Side-chain changes in a minibinder against cytochrome c oxidase subunit III

The target was subunit III of the cbb3-type cytochrome c oxidase from Mesorhizobium.

Target sequence: MLAATALALLISGQLGNTADGKAAFESACGACHKKDGMGVAGLAPPLARADWAKSADPAMRTYLPLVVLNGISGKIVAGGKTFMSAMPPQKQHSDEELAAIAAYVVGTLNPPPAGWTDYTTAEIATLRTEKTDRKALLELRGKLVE

Starting binder sequence: SKENEELLREVREKMKKLGIEEDYIRAFFKAVRDAKESGNPPAFAMLMRGIRRLLEELEEEEEEAN

Backbone model:
């Protein structure tokens, strides 16, 4: 009884009242990546069942927010297919909205990693201040998809 | 707009010069046209800003190849 009660409270506390990540994703990302996150051949790589999202490397957690904040352009290979990426920086999202989008992509459109917790606004705020150039993002992506 | 059409023409020319396959080029520009026709002007404007950055990358790649 006590152990079950404690587990229920912990689960409830972890399911906080964050912004609706699905709606935010569809509104902000769905025009190019589609509402199901499967992308568009040649133009927008998939965000659902994405190769980089399968990585057990802790650095995976920073990839998606950094790509949204800084953009990524030029040739990338995703799922064995080439894309000429044209994603511009999108710094207009609030920290809360970006955290919700990223949680939806990593935690719902992909299997969440073991021990997964939703993004916090504080960690998004920190990532927003980082100067991450395109080469650094491509190197990170390369490590995640190895 | 006319600026967007000129940008897309330049991107297509650079893709051809870099040896990107015609089937890929056709799929890319079909996807851009579909995005334009989707009735979401802010999303299309965002896409076109990204394509301008893509052109810059393609121009840098071409210069490095010379």
């Amino acid at each position: 009884m006590l152990a079950a009660t404690a587990l229920a409270l912990l689960i409830s506390g972890q399911l906080g009242n964050t912004a609706d990540g699905k709606a935010a994703f569809e509104s902000a990302c769905g025009a190019c990546h589609k509402k199901d996150g499967m992308g568009v051949a040649g133009l927008a790589p998939p965000l659902a069942r994405a190769d980089w999202a399968k990585s057990a490397d802790p650095a995976m957690r920073t990839y998606l927010p950094l790509v949204v904040l800084n953009g990524i352009s030029g040739k990338i290979v995703a799922g064995g297919k080439t894309f000429m990426s044209a994603m511009p920086p999108q710094k207009q999202h609030s920290d809360e909205e970006l955290a919700a989008i990223a949680a939806y992509v990593v935690g719902t459109l992909n299997p969440p990693p073991a021990g997964w917790t939703d993004y916090t606004t504080a960690e998004i705020a920190t990532l927003r201040t980082e100067k991450t150039d395109r080469k650094a993002l491509l190197e990170l992506r390369g490590k995640l998809v190895e | 707009s006319k600026e967007n059409e000129e940008l897309l023409r330049e991107v297509r020319e650079k893709m051809k010069k870099l040896g990107i396959e015609e089937d890929y080029i056709r799929a890319f520009f079909k996807a851009v046209r579909d995005a334009k026709e989707s009735g979401n002007p802010p999303a299309f404007a965002m896409l076109m800003r990204g394509i301008r950055r893509l052109l810059e990358e393609l121009e840098e790649e071409e210069e490095e190849a010379n």

None of these binders was made or assayed, and every structure and binding effect is a prediction.

1. The E57Y mutant outperformed the starting design in silico and became the reference, the best design so far. In binder helix 3, Glu57 had touched target Ser73 and formed a salt bridge with target Arg134. The tyrosine lay against target Gly74, Met84 and Arg134, while binder Glu60 took over the bridge. The gain may have come from added nonpolar contact with the charge still paired.

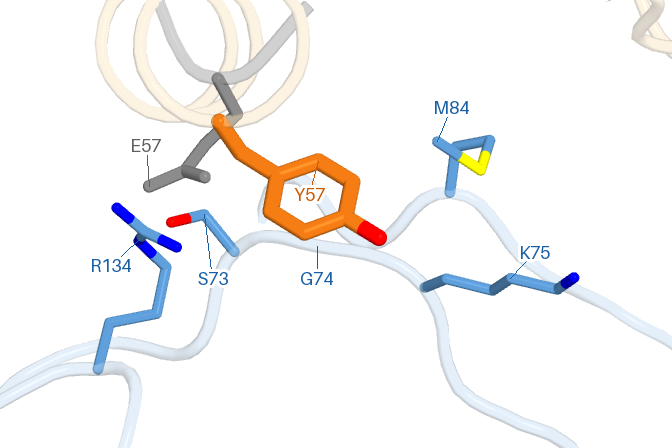
E57Y, with the old side chain gray, the new one orange, and target Ser73, Gly74, Lys75, Met84 and Arg134 blue. Throughout, dashed lines are the polar contacts of just the one model drawn; the text goes by what most predictions agree on, which may be fewer bonds.

2. L54M/E60L was expected to be a much weaker binder than the reference. In helix 3, Leu54 had rested on target Met84 and Ala86, and Glu60 had paired with target Arg134. The mutant could not be placed reliably. A more flexible side chain at 54 or the missing charge at 60 could have been responsible.

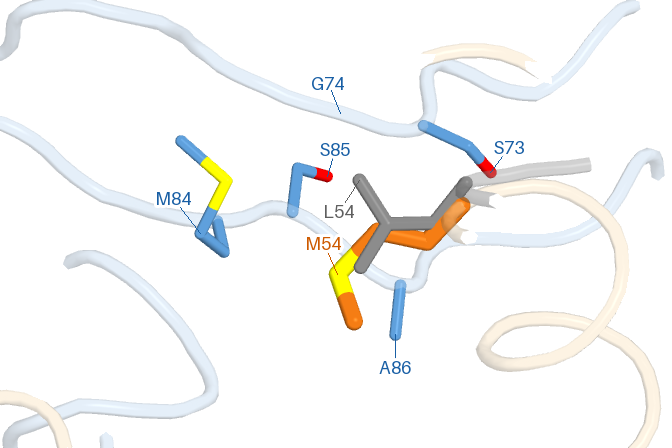
L54M beside target Ser73, Gly74, Met84, Ser85 and Ala86.

3. With A43D, the binder underperformed in silico. Ala43 in helix 3 had only grazed target Ala31, and the mutant had no dependable binding mode. So slight a contact explained little, although a carboxylate may have been costly to shield from water there.

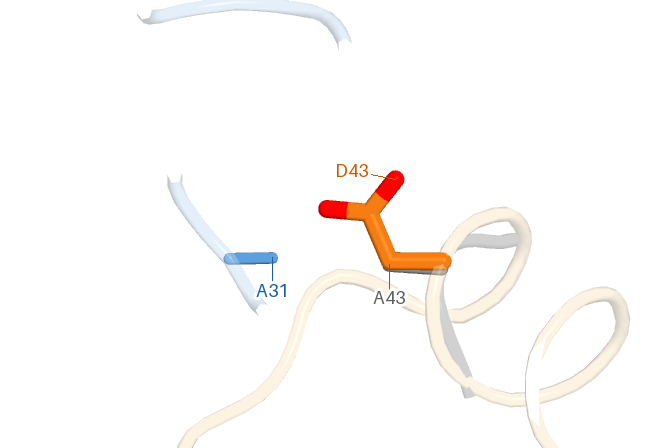
A43D near target Ala31, with the mutant laid onto the reference pose.

4. L54S/E60V underperformed badly in silico, and its position on the target was uncertain. Serine removed most of the nonpolar surface that had met target Met84 and Ala86, and valine could not pair with target Arg134. Either loss might have mattered.

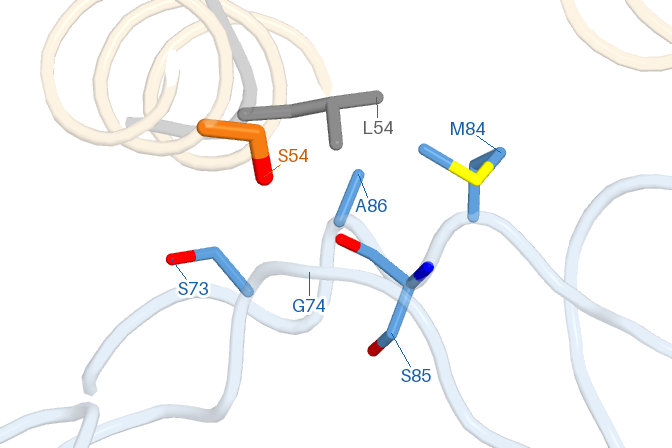
L54S with target Ser73, Gly74, Met84, Ser85 and Ala86.

5. The I20F change, in a binder loop, was expected to give a weaker binder. Both side chains touched target Met84. Binder Tyr24 gained contact with target Thr82 and binder Phe28 with Met84, but binder Leu54 lost target Ala86, suggesting that the ring rearranged the local packing unfavorably.

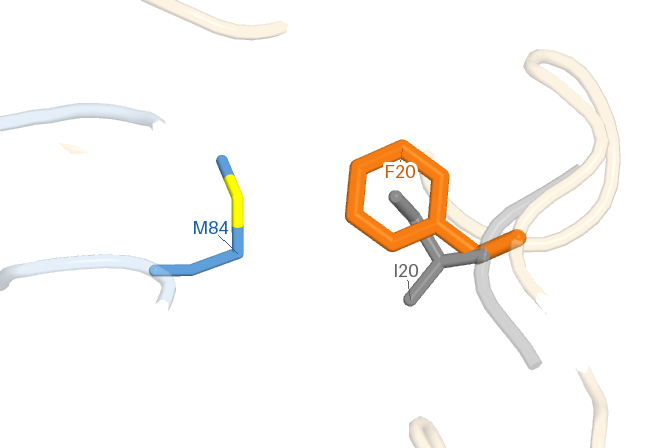
I20F next to target Met84.

6. G50S/E60D underperformed the reference by a wide computed margin. Gly50 in helix 3 had lain close to target Ala86, Met87 and Pro88, and the mutant yielded no convincing complex. Serine may have crowded that stretch, or the shorter aspartate may have fallen short of target Arg134.

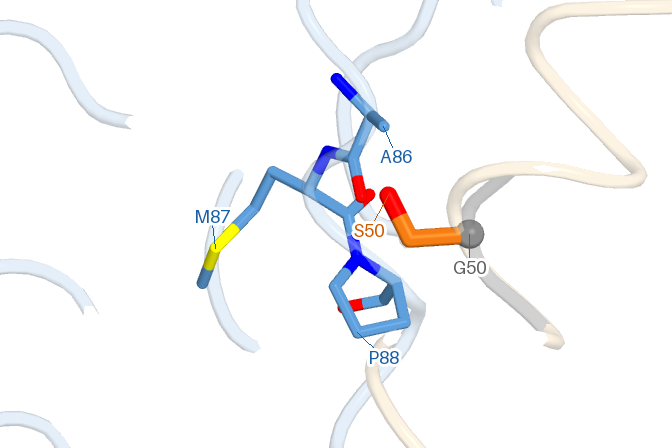
G50S facing target Ala86, Met87 and Pro88.

7. A weaker binder was expected from F28Q. Phe28 in helix 2 had leaned on target Leu43, whereas the glutamine mutant found no secure placement. A polar amide was probably a poor partner for the leucine.

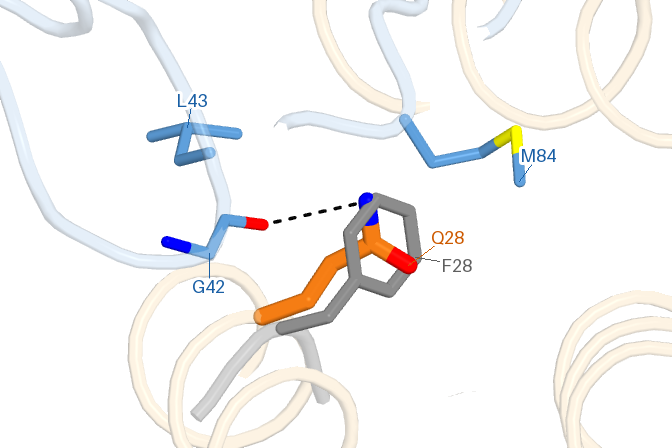
F28Q near target Gly42, Leu43 and Met84.

8. Y24D/R49E outperformed the reference in silico, and both changes were carried forward. Tyr24 in helix 2 had hydrogen-bonded to the backbone of target Gly42 and Met84 and packed against both and Phe83; aspartate touched only target Thr82. In helix 3, Glu49 settled against target Pro88, which arginine had merely brushed. Target Met84 gained binder Phe28 as a partner and lost binder Tyr57. These contacts did not clearly explain the gain, and neither change could be credited alone.

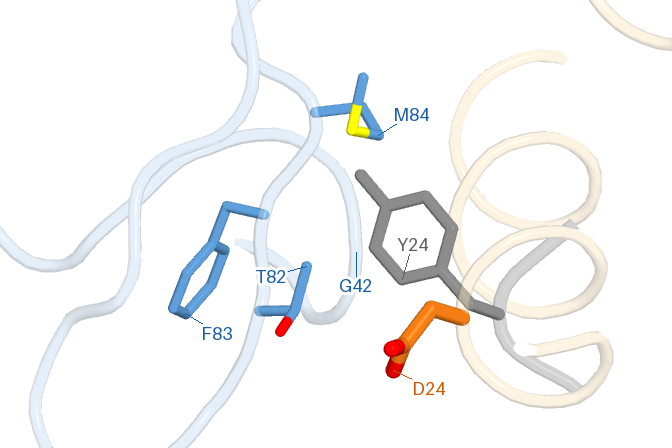
Y24D among target Gly42, Thr82, Phe83 and Met84.

9. E49M/R53W, in helix 3, was expected to bind far more weakly. Methionine kept little of the glutamate's contact with target Pro88, while tryptophan met target Pro89 as arginine had. The contacts changed too little to explain so large a drop, though losing two charged, well-hydrated side chains may have contributed.

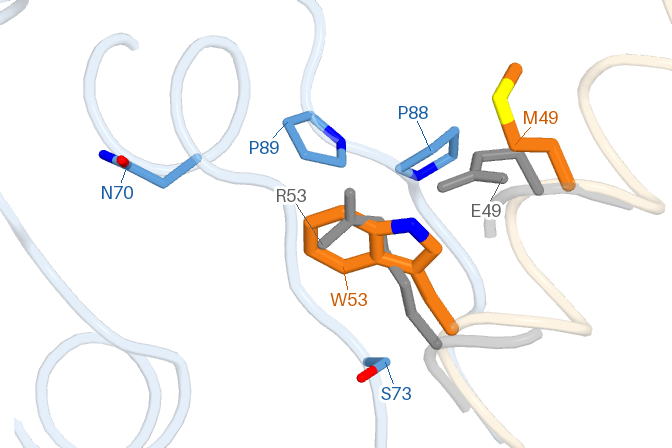
E49M/R53W with target Asn70, Ser73, Pro88 and Pro89.

10. In silico, F28Q/R53L greatly underperformed the reference. Phe28 had covered target Gly42, Leu43 and Met84, but glutamine reached only Ser85. Binder residue 53 shifted from target Pro89 to Pro88, and binder Asp24 and Leu54 lost target Thr82 and Ala86, respectively. As in mutant 7, removing the ring probably accounted for some of the loss.

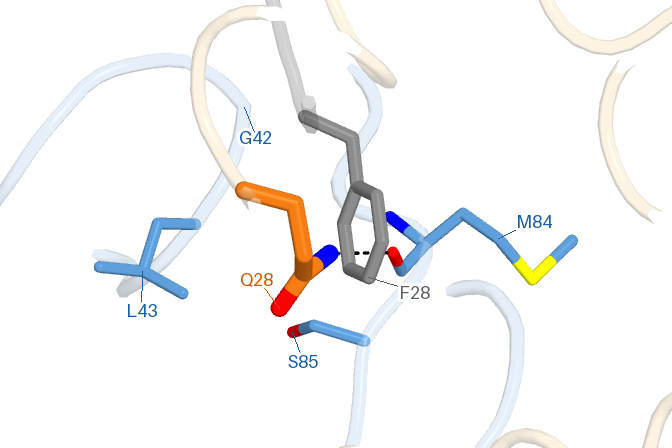
F28Q beside target Gly42, Leu43, Met84 and Ser85.

11. The G50A/Y57E mutant was expected to be a far weaker binder, and its bound arrangement remained unresolved. Alanine added a methyl group where Gly50 had closely approached the target's Ala86 to Pro88 stretch. Glutamate replaced a ring that had lain on target Gly74 and Arg134. Crowding and lost packing were both plausible causes.

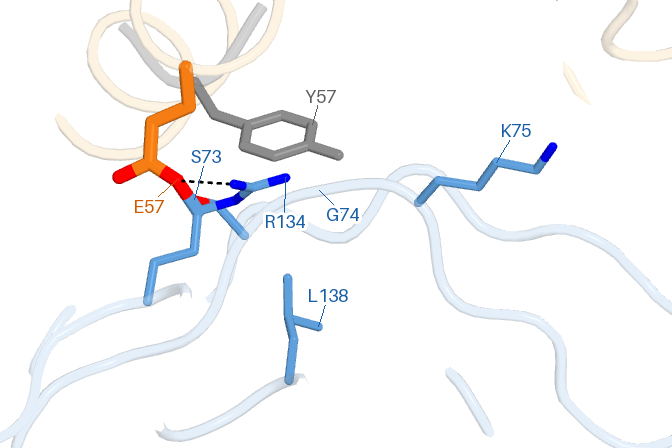
Y57E with target Ser73, Gly74, Lys75, Arg134 and Leu138.

12. L47V/R53M, in helix 3, underperformed heavily in silico. Valine still touched target Leu43, and methionine added target Gly71 and Pro88 to the Pro89 contact, along with a backbone hydrogen bond to target Ser73. However, binder Phe28 lost target Gly42 and binder Leu54 lost target Ala86. The local gains may have come at the expense of the overall fit.

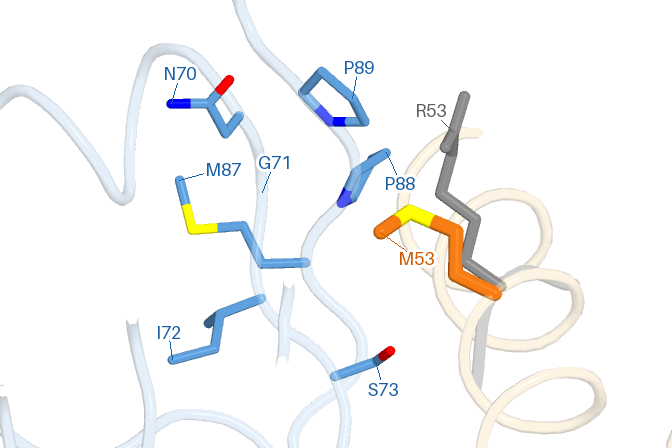
R53M among target Gly71, Ser73, Pro88, Pro89 and their neighbors.

13. L55Y/Y57Q was expected to be a stronger binder and became the reference. In helix 3, residue 55 made no lasting target contact before or after. Gln57 touched target Ser73 and Arg134, where tyrosine had touched Gly74 and Arg134, and binder Glu61 gained a salt bridge to that arginine. A neutral amide may have suited this polar spot, but an indirect effect of Tyr55 could not be excluded.

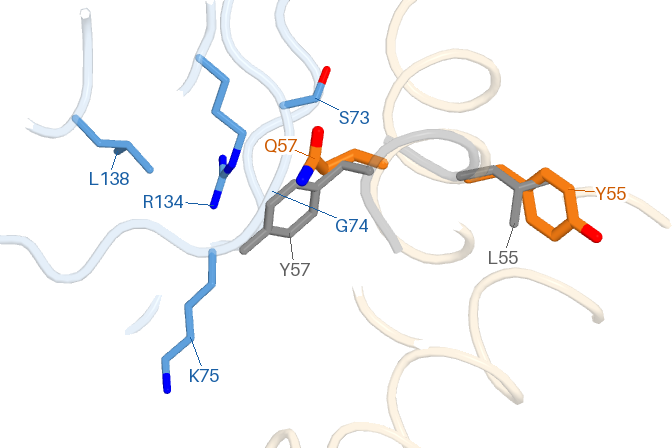
L55Y/Y57Q with target Ser73, Gly74, Lys75, Arg134 and Leu138.

14. With I51R, the design underperformed severely in silico. Ile51 in helix 3 had only skimmed target Ala86, and no trustworthy complex emerged for the mutant. A long, charged side chain may have disturbed either the binder's own packing or its approach to the target strand.

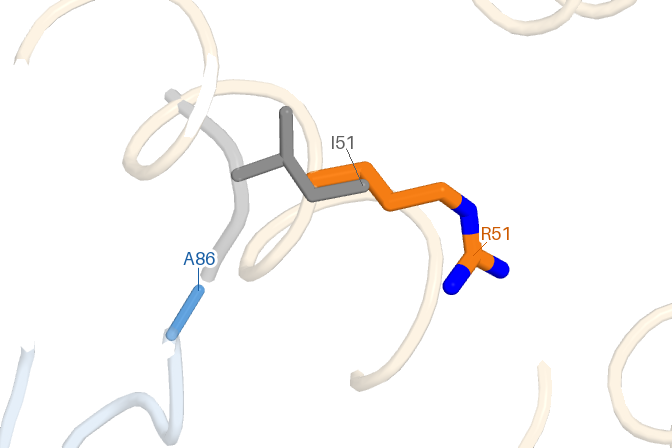
I51R next to target Ala86.

15. M15A performed about as well as the reference in silico and was not retained. Methionine and alanine both reached target Met84 from helix 1, so the longer side chain appeared dispensable.

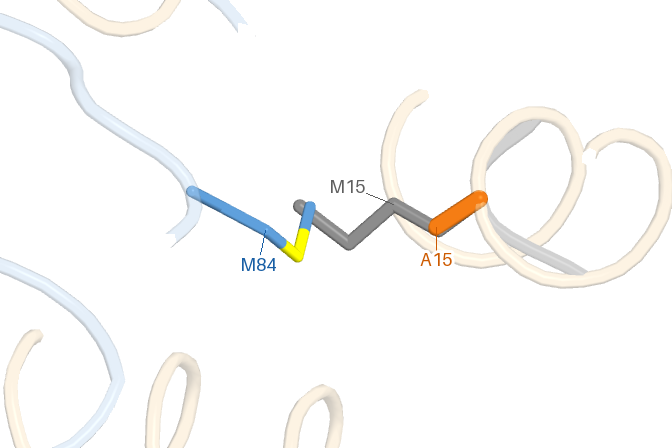
M15A beside target Met84.

16. A much weaker binder was expected from G50A/Q57E. Ala50 pressed on target Ala86 and Pro88, which glycine had scarcely met, and Glu57 hydrogen-bonded to target Ser73 but left Arg134. Binder Ile20 moved from target Met84 to Thr82, binder Leu54 moved from target Gly74 to Ser73, and binder Arg53 lost target Pro88. The methyl group may have displaced the helix, although the added charge could also have been responsible.

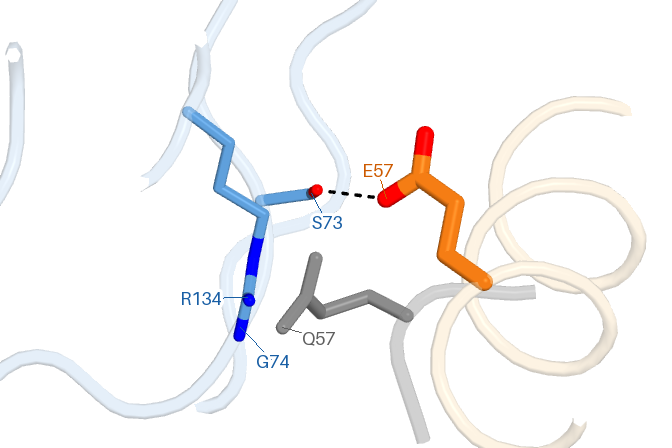
Q57E near target Ser73, Gly74 and Arg134.

17. F28M/L58F underperformed sharply in silico and could not be positioned with confidence. Phe28 had spanned target Gly42, Leu43 and Met84, while Leu58 in helix 3 had lightly touched Met84. Methionine may have been a poor substitute for the flat ring, or the bulkier residue 58 may have crowded the site.

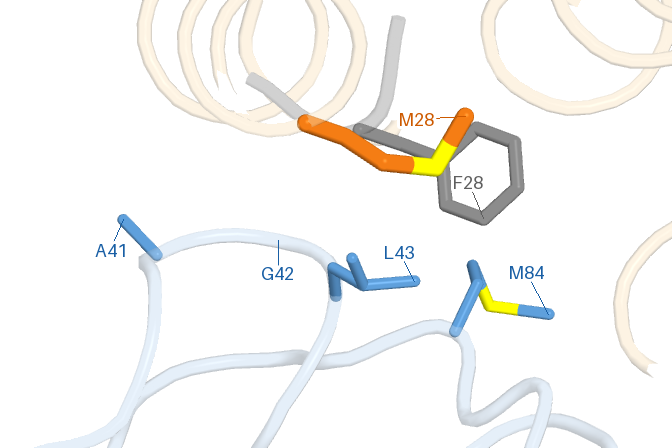
F28M with target Ala41, Gly42, Leu43 and Met84.

The best design overall was mutant 13, which carried Y24D/R49E/L55Y/E57Q relative to the start. It was expected to be a far stronger binder than the starting design, and its interface was predicted with confidence.

Final binder sequence: SKENEELLREVREKMKKLGIEEDDIRAFFKAVRDAKESGNPPAFAMLMEGIRRLYEQLEEEEEEAN

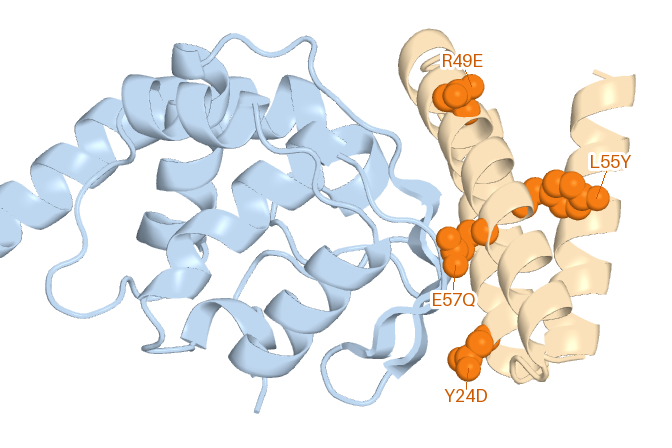
The final complex, with the target pale blue, the binder pale orange and side chains that differ from the start as orange spheres.

The predictions favored a nonpolar face over target Leu43 and Met84. Binder Phe28 bridged the two, with Ala31 and Leu47 on the leucine and Met15, Ile20 and Leu54 on the methionine; alanine also served at 15. Binder Met46 and Arg53 covered target Pro88 and Pro89. Around this core, the preferred design was polar, with Asp24 by target Thr82, Glu49 introduced alongside it, and neutral Gln57 plus acidic Glu61 at target Arg134.

The predictions disfavored glutamine at binder position 28, phenylalanine at 20, aspartate at 43 and arginine at 51. Every mutant that replaced Gly50, Arg53, Leu54 or Glu60 also fared much worse, which argued for keeping them, although each was changed only as part of a pair. Preserving the close fit of helix 3 appeared to matter more than adding contacts at any one residue.